Side-chain recognition between a nanobody and UPF0102 protein Oweho_2768

The target is UPF0102 protein Oweho_2768 from Bacteroidota: MADHNELGARGEDEAVNFLIKKGYRIKERNWRFVKAEIDIIAENDEWIVMVEVKTRSNDAFGSPEEFVSKAKQKHLIRAANRYLELFPTNKDTRFDIISIVIEPKFLLEHIPEAFYP

The starting nanobody, numbered sequentially along its chain, is: QLQLVESGGGLVQAGGSMRLSCAASGTLPIRGMGWHRQAPGKQRELVARIYDGEIDYDDSVKGRFTISRDNTKNTVYLQMNSLKVEDTAVYYCAALTKTETEPEIIIEWYWGQGTQVTVSS

Computed backbone of the complex, before any changes:
């Protein structure tokens, strides 16, 4: 069984592939500001999307708030605001979660608008 | 594509009851349905859901709210009893679809537009 860091790297790659198939363009990966890291920043014609990727070794179902704590949400919002200061846009901002289970069977769960700033 | 249409919201006095409905239209296989809410100045949070036959409630609504689903109509209901002012929020229907293209399973969430529930004291 792959270790947690290895599953995380595979999960992020799969999330990127999913987003590209959905018509998004990848702007950044692992965008960092202060104490926060945004795993993927993507965009399409309507949205700039800040994506949190969670890779799990089991298929237990969770809720969006269980994936990202309120404290982490605040850090992610701050990091997103910094990105938008550096790369201004007229598009609306969305925060999504992609949860991935690799074993025993590949499962990807996409939660758009998982929380609001 | 999946579309969700909520109905049943409105104004009610504390202690009262209200029933929300949400109908899903589309051909996608729905794995679960539920309700989330967003109070003024707060984040959207789970209220109740039915997922793979399992029912979950937020602690703040246990014993007061009941979720049910009519699988033949892809419709979910939320019966809200003993309503409190703190239940005031926009209530959003959620649906989870499952698309299986071997060997991949893709689950996607869909949100309704929301219906306002206002509980006055």
């Amino acid at each position: 069984m792959a270790d947690h860091n290895e599953l995380g790297a595979r999960g992020e790659d799969e999330a990127v592939n999913f987003l590209i198939k959905k018509g998004y363009r990848i702007k950044e990966r692992n965008w960092r500001f202060v104490k926060a890291e945004i795993d993927i920043i993507a965009e399409n014609d309507e949205w700039i999307v800040m994506v949190e990727v969670k890779t799990r070794s089991n298929d237990a179902f969770g809720s969006p708030e269980e994936f990202v704590s309120k404290a982490k949400q605040k850090h992610l919002i701050r990091a997103a605001n910094r990105y938008l200061e550096l790369f201004p846009t007229n598009k609306d901002t969305r925060f999504d979660i992609i949860s991935i289970v690799i074993e025993p069977k590949f499962l990807l769960e996409h939660i758009p608008e998982a929380f609001y700033p | 594509q999946l579309q969700l249409v909520e109905s049943g919201g409105g104004l009610v006095q504390a202690g009262g009851s209200m029933r929300l409905s949400c109908a899903a239209s589309g051909t996608l296989p729905i794995r679960g349905m539920g309700w989330h809410r967003q109070a003024p100045g707060k984040q959207r949070e789970l209220v109740a859901r039915i997922y793979d036959g399992e029912i979950d409630y937020d602690d703040s609504v246990k014993g007061r709210f009941t979720i049910s689903r009519d699988n033949t109509k892809n419709t979910v209901y939320l019966q809200m009893n003993s309503l409190k002012v703190e239940d005031t929020a926009v209530y959003y229907c959620a649906a989870l679809t499952k698309t299986e293209t071997e060997p991949e399973i893709i689950i996607e969430w869909y949100w309704g537009q929301g219906t306002q529930v206002t509980v006055s004291s």

Nothing here has been measured, and all structures and effects on binding are a model's predictions.

The first variant carries E102→Y in the nanobody's CDR3, where the glutamate forms a salt bridge with target K105. The mutation is expected to hurt badly, and no reliable binding pose emerges. Tyrosine cannot complement the lysine's charge, which may explain the loss.

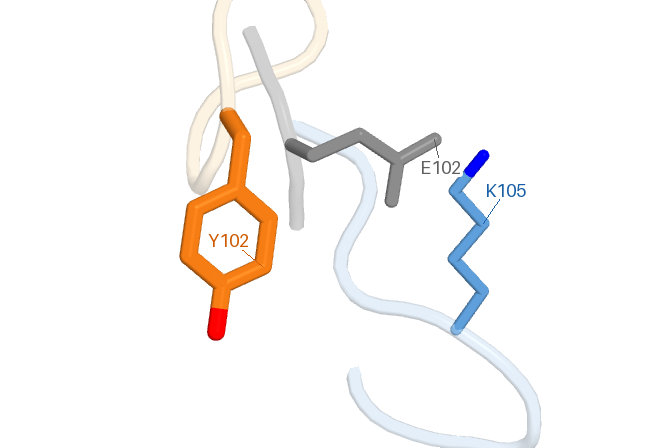
E102→Y beside target K105, with the old side chain gray, the new one orange and the target blue. The close-ups each come from a single predicted structure, whose polar contacts are dashed; only those that persist from model to model count as bonds in the text.

Y51→L/W109→N replaces two aromatic residues. In CDR2, Y51 rests on target F61, while in CDR3, W109 touches target P64, E109 and I111, hydrogen-bonds to E109 and pairs with the backbone of H110. The modelled interface deteriorates sharply, leaving no dependable pose. Lost aromatic packing is a plausible cause, but the two effects cannot be separated.

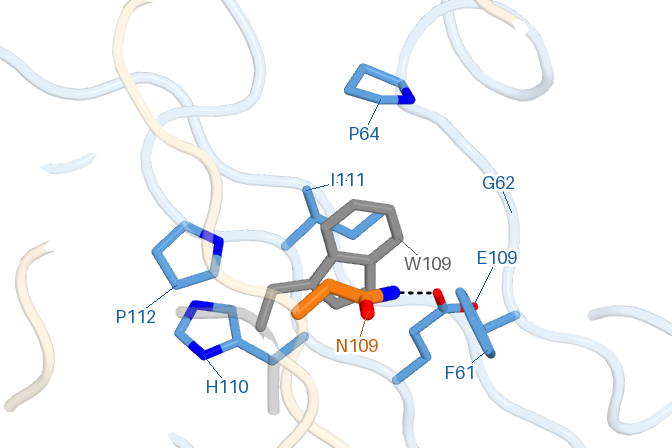
W109→N among target F61, G62, P64 and E109 to P112.

I107→L alters a CDR3 residue that lies against target L107 and E109 and makes backbone hydrogen bonds with target L108 and H110. Predicted binding is about the same, and the parent sequence stays. The nanobody sits differently, with leucine touching target E109 and I111 and keeping the H110 bond, so a similar outcome conceals a different arrangement.

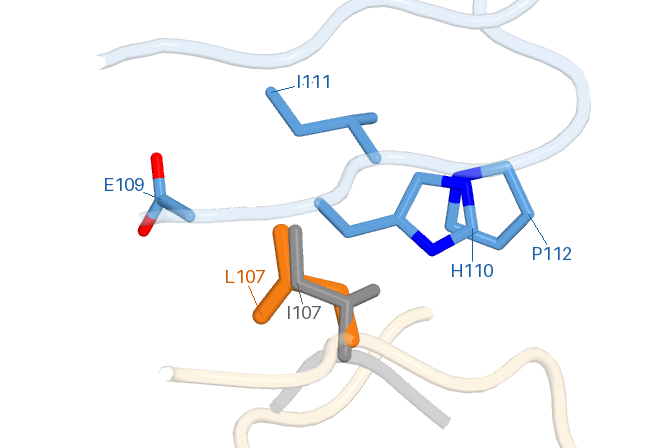
I107→L near target E109 to P112, with the old binder laid onto the new pose.

D56→K reverses the charge of a CDR2 residue that has no lasting contact with the target. It is predicted to boost binding and enters the parent sequence. The lysine finds no steady partner either, so direct contacts do not explain the gain, though longer-range attraction to acidic target residues is possible.

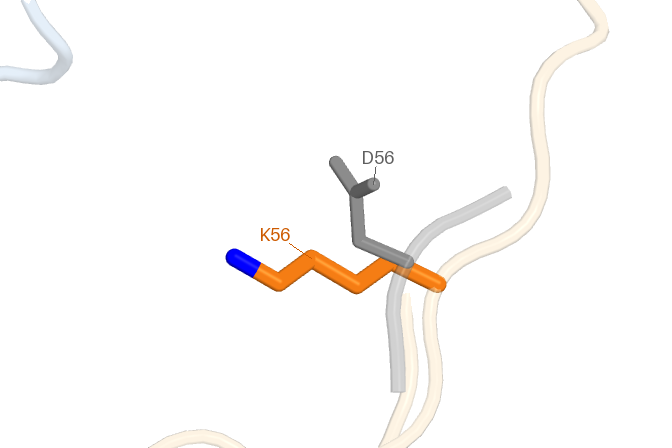
D56→K, with no target residue close enough to draw.

W109→R exchanges the tryptophan that contacts target E109, H110 and I111 for a flexible cation. Predicted binding diminishes greatly, and the nanobody cannot be placed with confidence. Arginine could in principle pair with target E109, but charge appears to be no substitute for the broad indole ring.

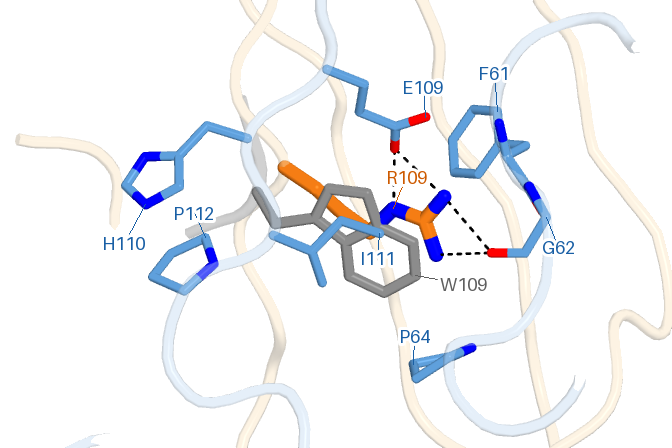
W109→R among target F61, G62, P64 and E109 to P112.

I107→V trims one carbon from the side chain lying on target L107 and E109. This is expected to hurt. Valine retains both neighbors and both backbone hydrogen bonds, so the contacts offer no clear explanation; it may simply fill the space less well.

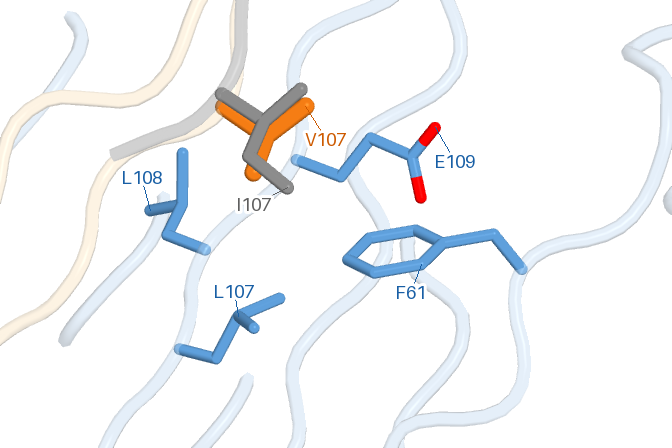
I107→V beside target F61, L107, L108 and E109.

In I105→Y/W109→S, the tryptophan over target E109 and I111 changes along with a CDR3 isoleucine that touches target K105 and L107 and pairs with the backbone of F106 and L108. The modelled interface deteriorates severely, with no credible pose. The earlier replacements of W109 make serine the likelier cause, although this pair cannot establish that.

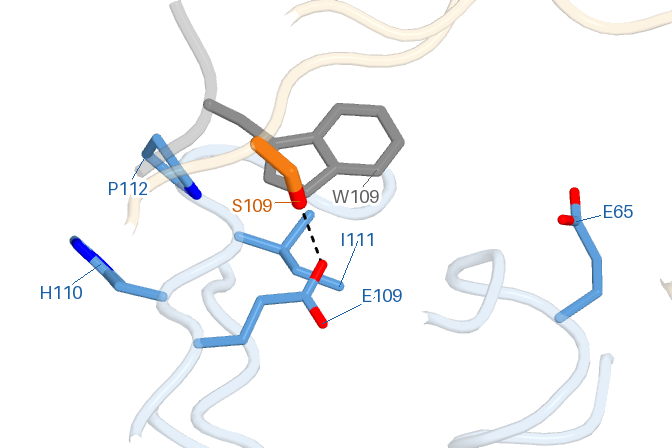
W109→S near target E65 and E109 to P112.

I107→S puts a small polar group where isoleucine meets target L107 and E109. The mutation is predicted to diminish binding greatly. In an altered pose, serine hydrogen-bonds to target E109 and keeps the backbone bond to H110, but the packing is gone. Together with leucine and valine, this suggests that the position needs enough nonpolar bulk.

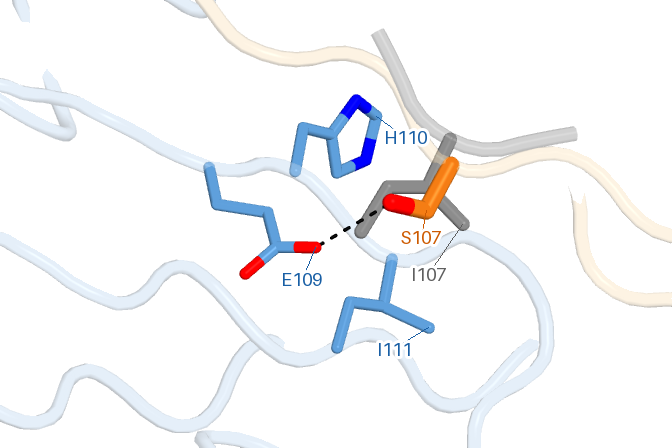
I107→S near target E109, H110 and I111, with the old binder laid onto the new pose.

L96→Y enlarges a CDR3 residue that, in the parent sequence, only grazes target E109. The modelled interface improves, and the mutation is kept. Tyrosine lies against target F61. Nanobody R49 also gains contact with that ring and a hydrogen bond to target S63, and K56 now forms a salt bridge with target E66, although framework W111 loses its packing against target P112. The added ring probably helps seat CDR2 as well as CDR3.

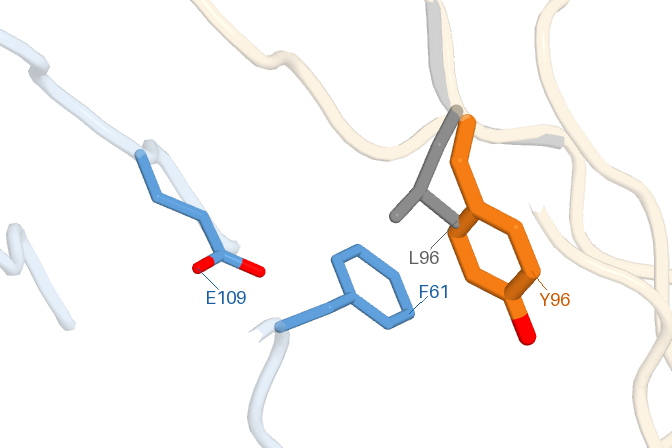
L96→Y with target F61 and E109.

E108→D shortens the CDR3 acid that pairs with target K22, a helix residue. Expected binding hardly changes, and the parent sequence keeps glutamate. Aspartate makes the same salt bridge, suggesting that this pairing tolerates a difference in reach.

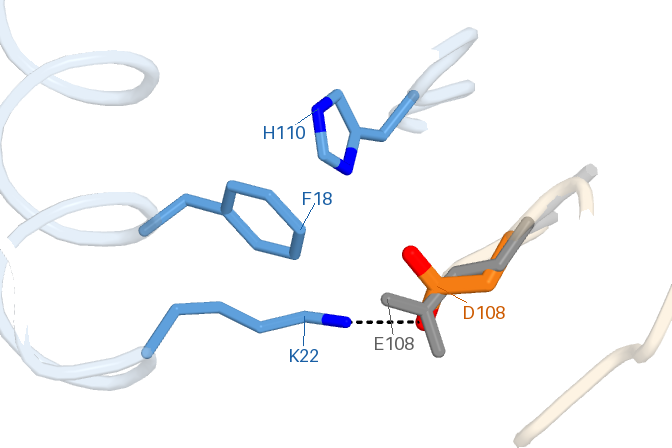
E108→D beside target F18, K22 and H110.

W109→S, on its own, removes a ring that now touches target F61, S63, P64 and I111 and hydrogen-bonds to E109. It is expected to hurt severely. Serine preserves the backbone bond to target H110 and contact with I111, but none of the rest, and framework Q43 loses contact with target F115. Backbone pairing seems insufficient without a large side chain reaching the neighboring surface.

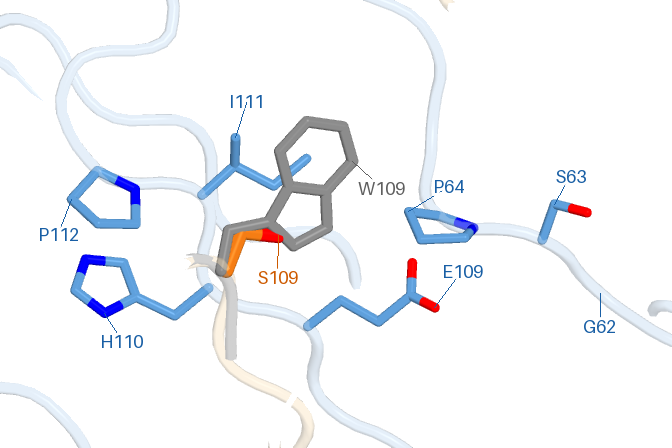
W109→S among target G62 to P64 and E109 to P112.

R49→F replaces the CDR2 arginine that leans on target F61 and hydrogen-bonds to S63. The modelled interface deteriorates markedly. Phenylalanine still meets target F61 but cannot supply the hydrogen bond, and nanobody W109 also loses touch with target S63. Arginine probably suits this loop because it offers both a packing surface and a polar tip.

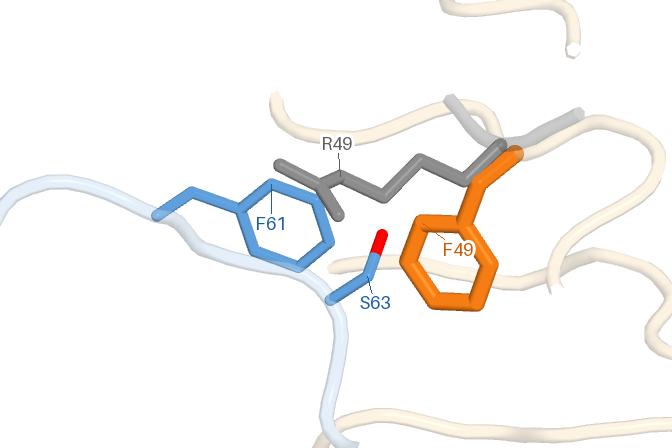
R49→F beside target F61 and S63.

E104→R/I106→E changes two CDR3 residues, the first resting on target F106 and the second on target F18 and L108. Together they are predicted to diminish binding steeply, and no trustworthy pose results. Placing a carboxylate against nonpolar side chains could be costly, but the charge reversal at position 104 may also contribute.

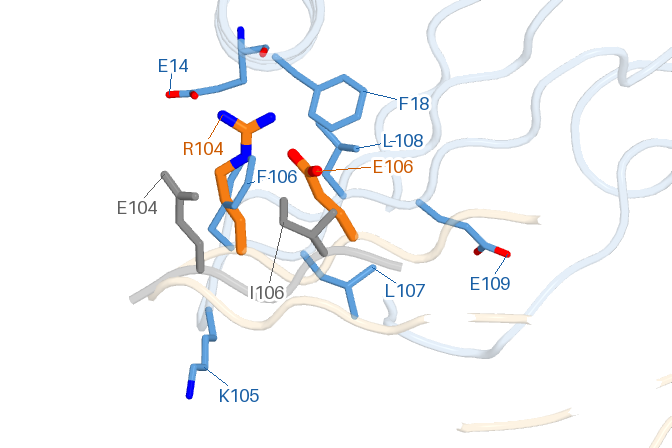
E104→R/I106→E laid onto the earlier pose, near target E14, F18 and K105 to E109.

R31→Y/Y51→V alters a CDR1 arginine with no persistent target contact and the CDR2 tyrosine on target F61. The pair is expected to help, and both mutations join the parent sequence. Y31 now reaches target F61, while the smaller V51 still touches it. The target's ring may be better enclosed, though neither mutation can be credited alone.

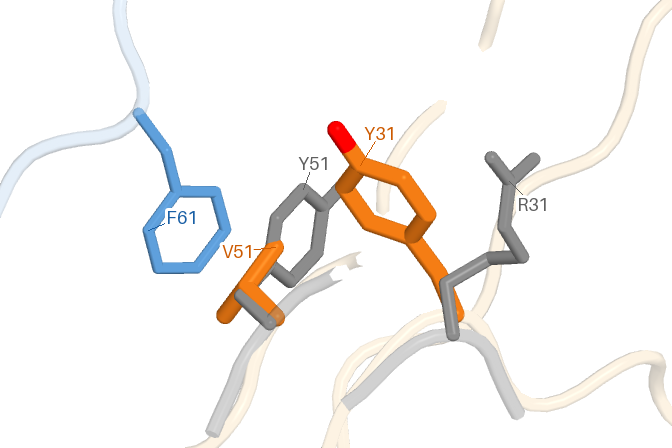
R31→Y/Y51→V around target F61.

W109→Y substitutes a smaller aromatic for the tryptophan spanning target F61, P64, E109 and I111. The modelled interface deteriorates. Tyrosine keeps only target I111 and the backbone bond to H110, giving up the hydrogen bond to E109. Nanobody R49 trades target S63 for the backbone of G62, while nanobody I106 and I107 pick up target F18 and F61, respectively. These adjustments apparently cannot replace the indole's breadth and hydrogen-bond geometry.

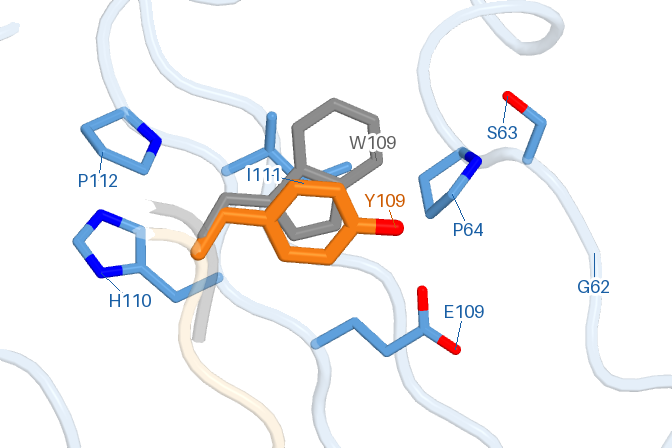
W109→Y among target G62 to P64 and E109 to P112.

I105→Y, by itself, puts a ring where isoleucine touches target K105 and L107. Predicted binding holds roughly level, and the mutation is not adopted. Tyrosine retains contact with target K105 and the backbone bonds to F106 and L108, so the main chain may matter most here. This tolerance also points to serine as the problem in I105→Y/W109→S.

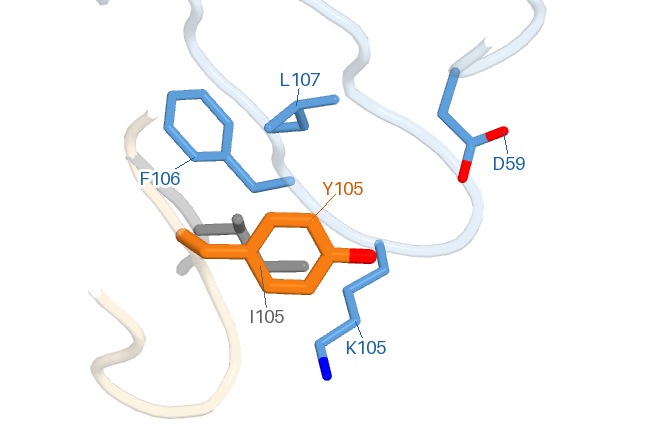
I105→Y near target D59, K105, F106 and L107.

Y96→N swaps the tyrosine on target F61 for a short amide. The change is predicted to diminish binding. Asparagine merely brushes target E109, nanobody R49 and W109 both lose target F61, and the hydrogen bond from R49 to target S63 disappears. Although nanobody I107 gains contact with target F61, the pattern suggests that Y96 organizes its neighbors in a way that neither leucine nor asparagine does.

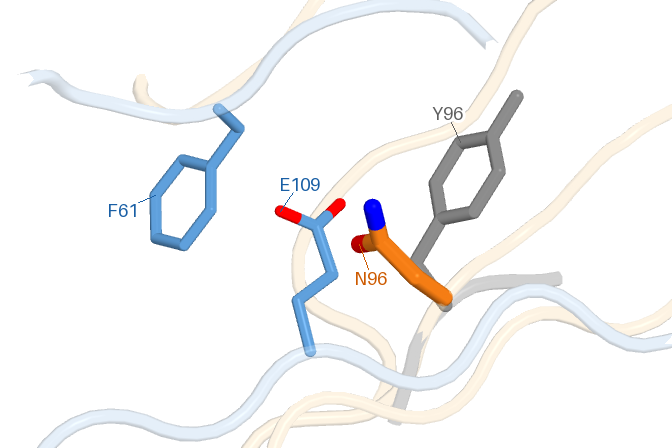
Y96→N with target F61 and E109.

I106→T/E108→A shrinks the isoleucine on target L108 and the glutamate that touches target F18 and pairs with K22. The combination is expected to hurt greatly, and the pose becomes uncertain. Reduced nonpolar surface, the missing salt bridge or both could be responsible.

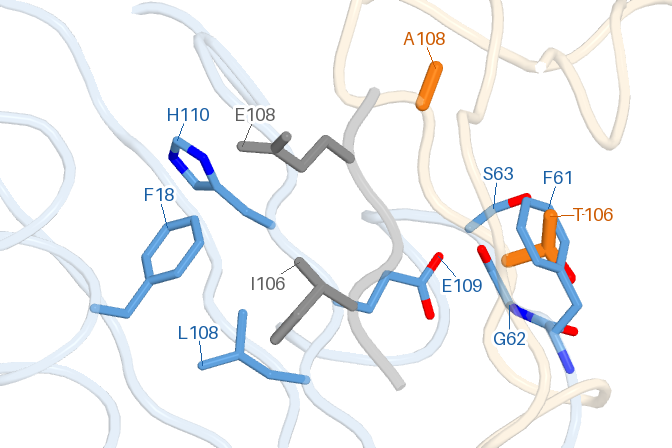
I106→T/E108→A laid onto the earlier pose, near target F18, F61 to S63 and L108 to H110.

R49→L/E100→R replaces the arginine at target F61 and S63 and a CDR3 glutamate that forms a salt bridge with target K105. The modelled interface deteriorates drastically, and no convincing pose remains. Leucine has no side-chain hydrogen-bond donor, and R100 might repel the target lysine, but their shares of the loss are unresolved.

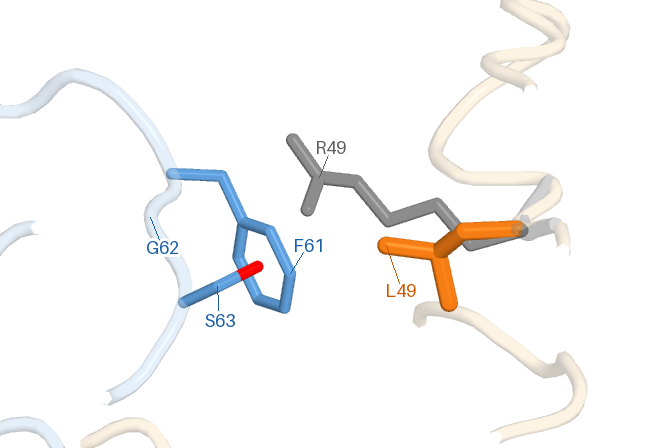
R49→L laid onto the earlier pose, beside target F61, G62 and S63.

The best design carries R31→Y/Y51→V/D56→K/L96→Y, has a confidently modelled interface and is predicted to bind far better than the starting nanobody: QLQLVESGGGLVQAGGSMRLSCAASGTLPIYGMGWHRQAPGKQRELVARIVDGEIKYDDSVKGRFTISRDNTKNTVYLQMNSLKVEDTAVYYCAAYTKTETEPEIIIEWYWGQGTQVTVSS

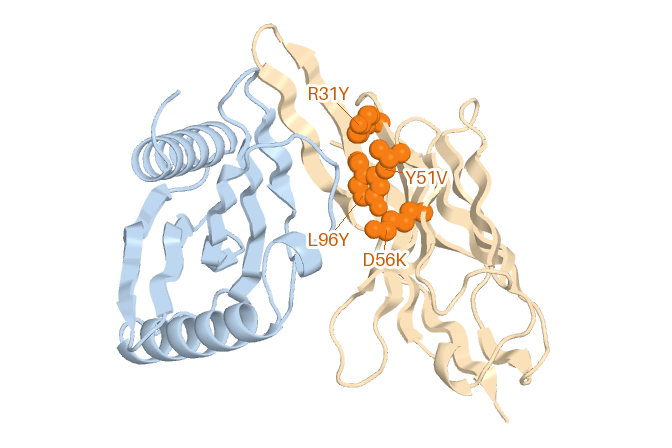
The final complex, with the target pale blue, the nanobody pale orange and the mutated side chains as orange spheres.

The predictions favor a binder whose CDR3 runs along the target strand, with positions 105, 107 and 109 making backbone hydrogen bonds to target F106, L108 and H110. Tryptophan at 109 outperforms every replacement tried, and 107 prefers a nonpolar side chain the size of isoleucine or leucine, whereas 105 also accepts tyrosine. Target F61 is best surrounded, with tyrosine at nanobody position 96, the Y31 and V51 pair, and an arginine at 49 that also hydrogen-bonds to target S63.

Around this core, the favored design matches charges: nanobody E100 and E102 face target K105, either acid at 108 faces target K22, and K56 faces target E66. Framework Q38, Q43, R44 and W111 meet the target loop from P112 to Y116, though no variant tests them. The predictions argue against shrinking nanobody positions 96, 107 or 109, making 49 purely nonpolar, or removing the acid at 102. Evidence from paired mutations suggests, less firmly, keeping 106 nonpolar and preserving the acids at 100, 104 and 108.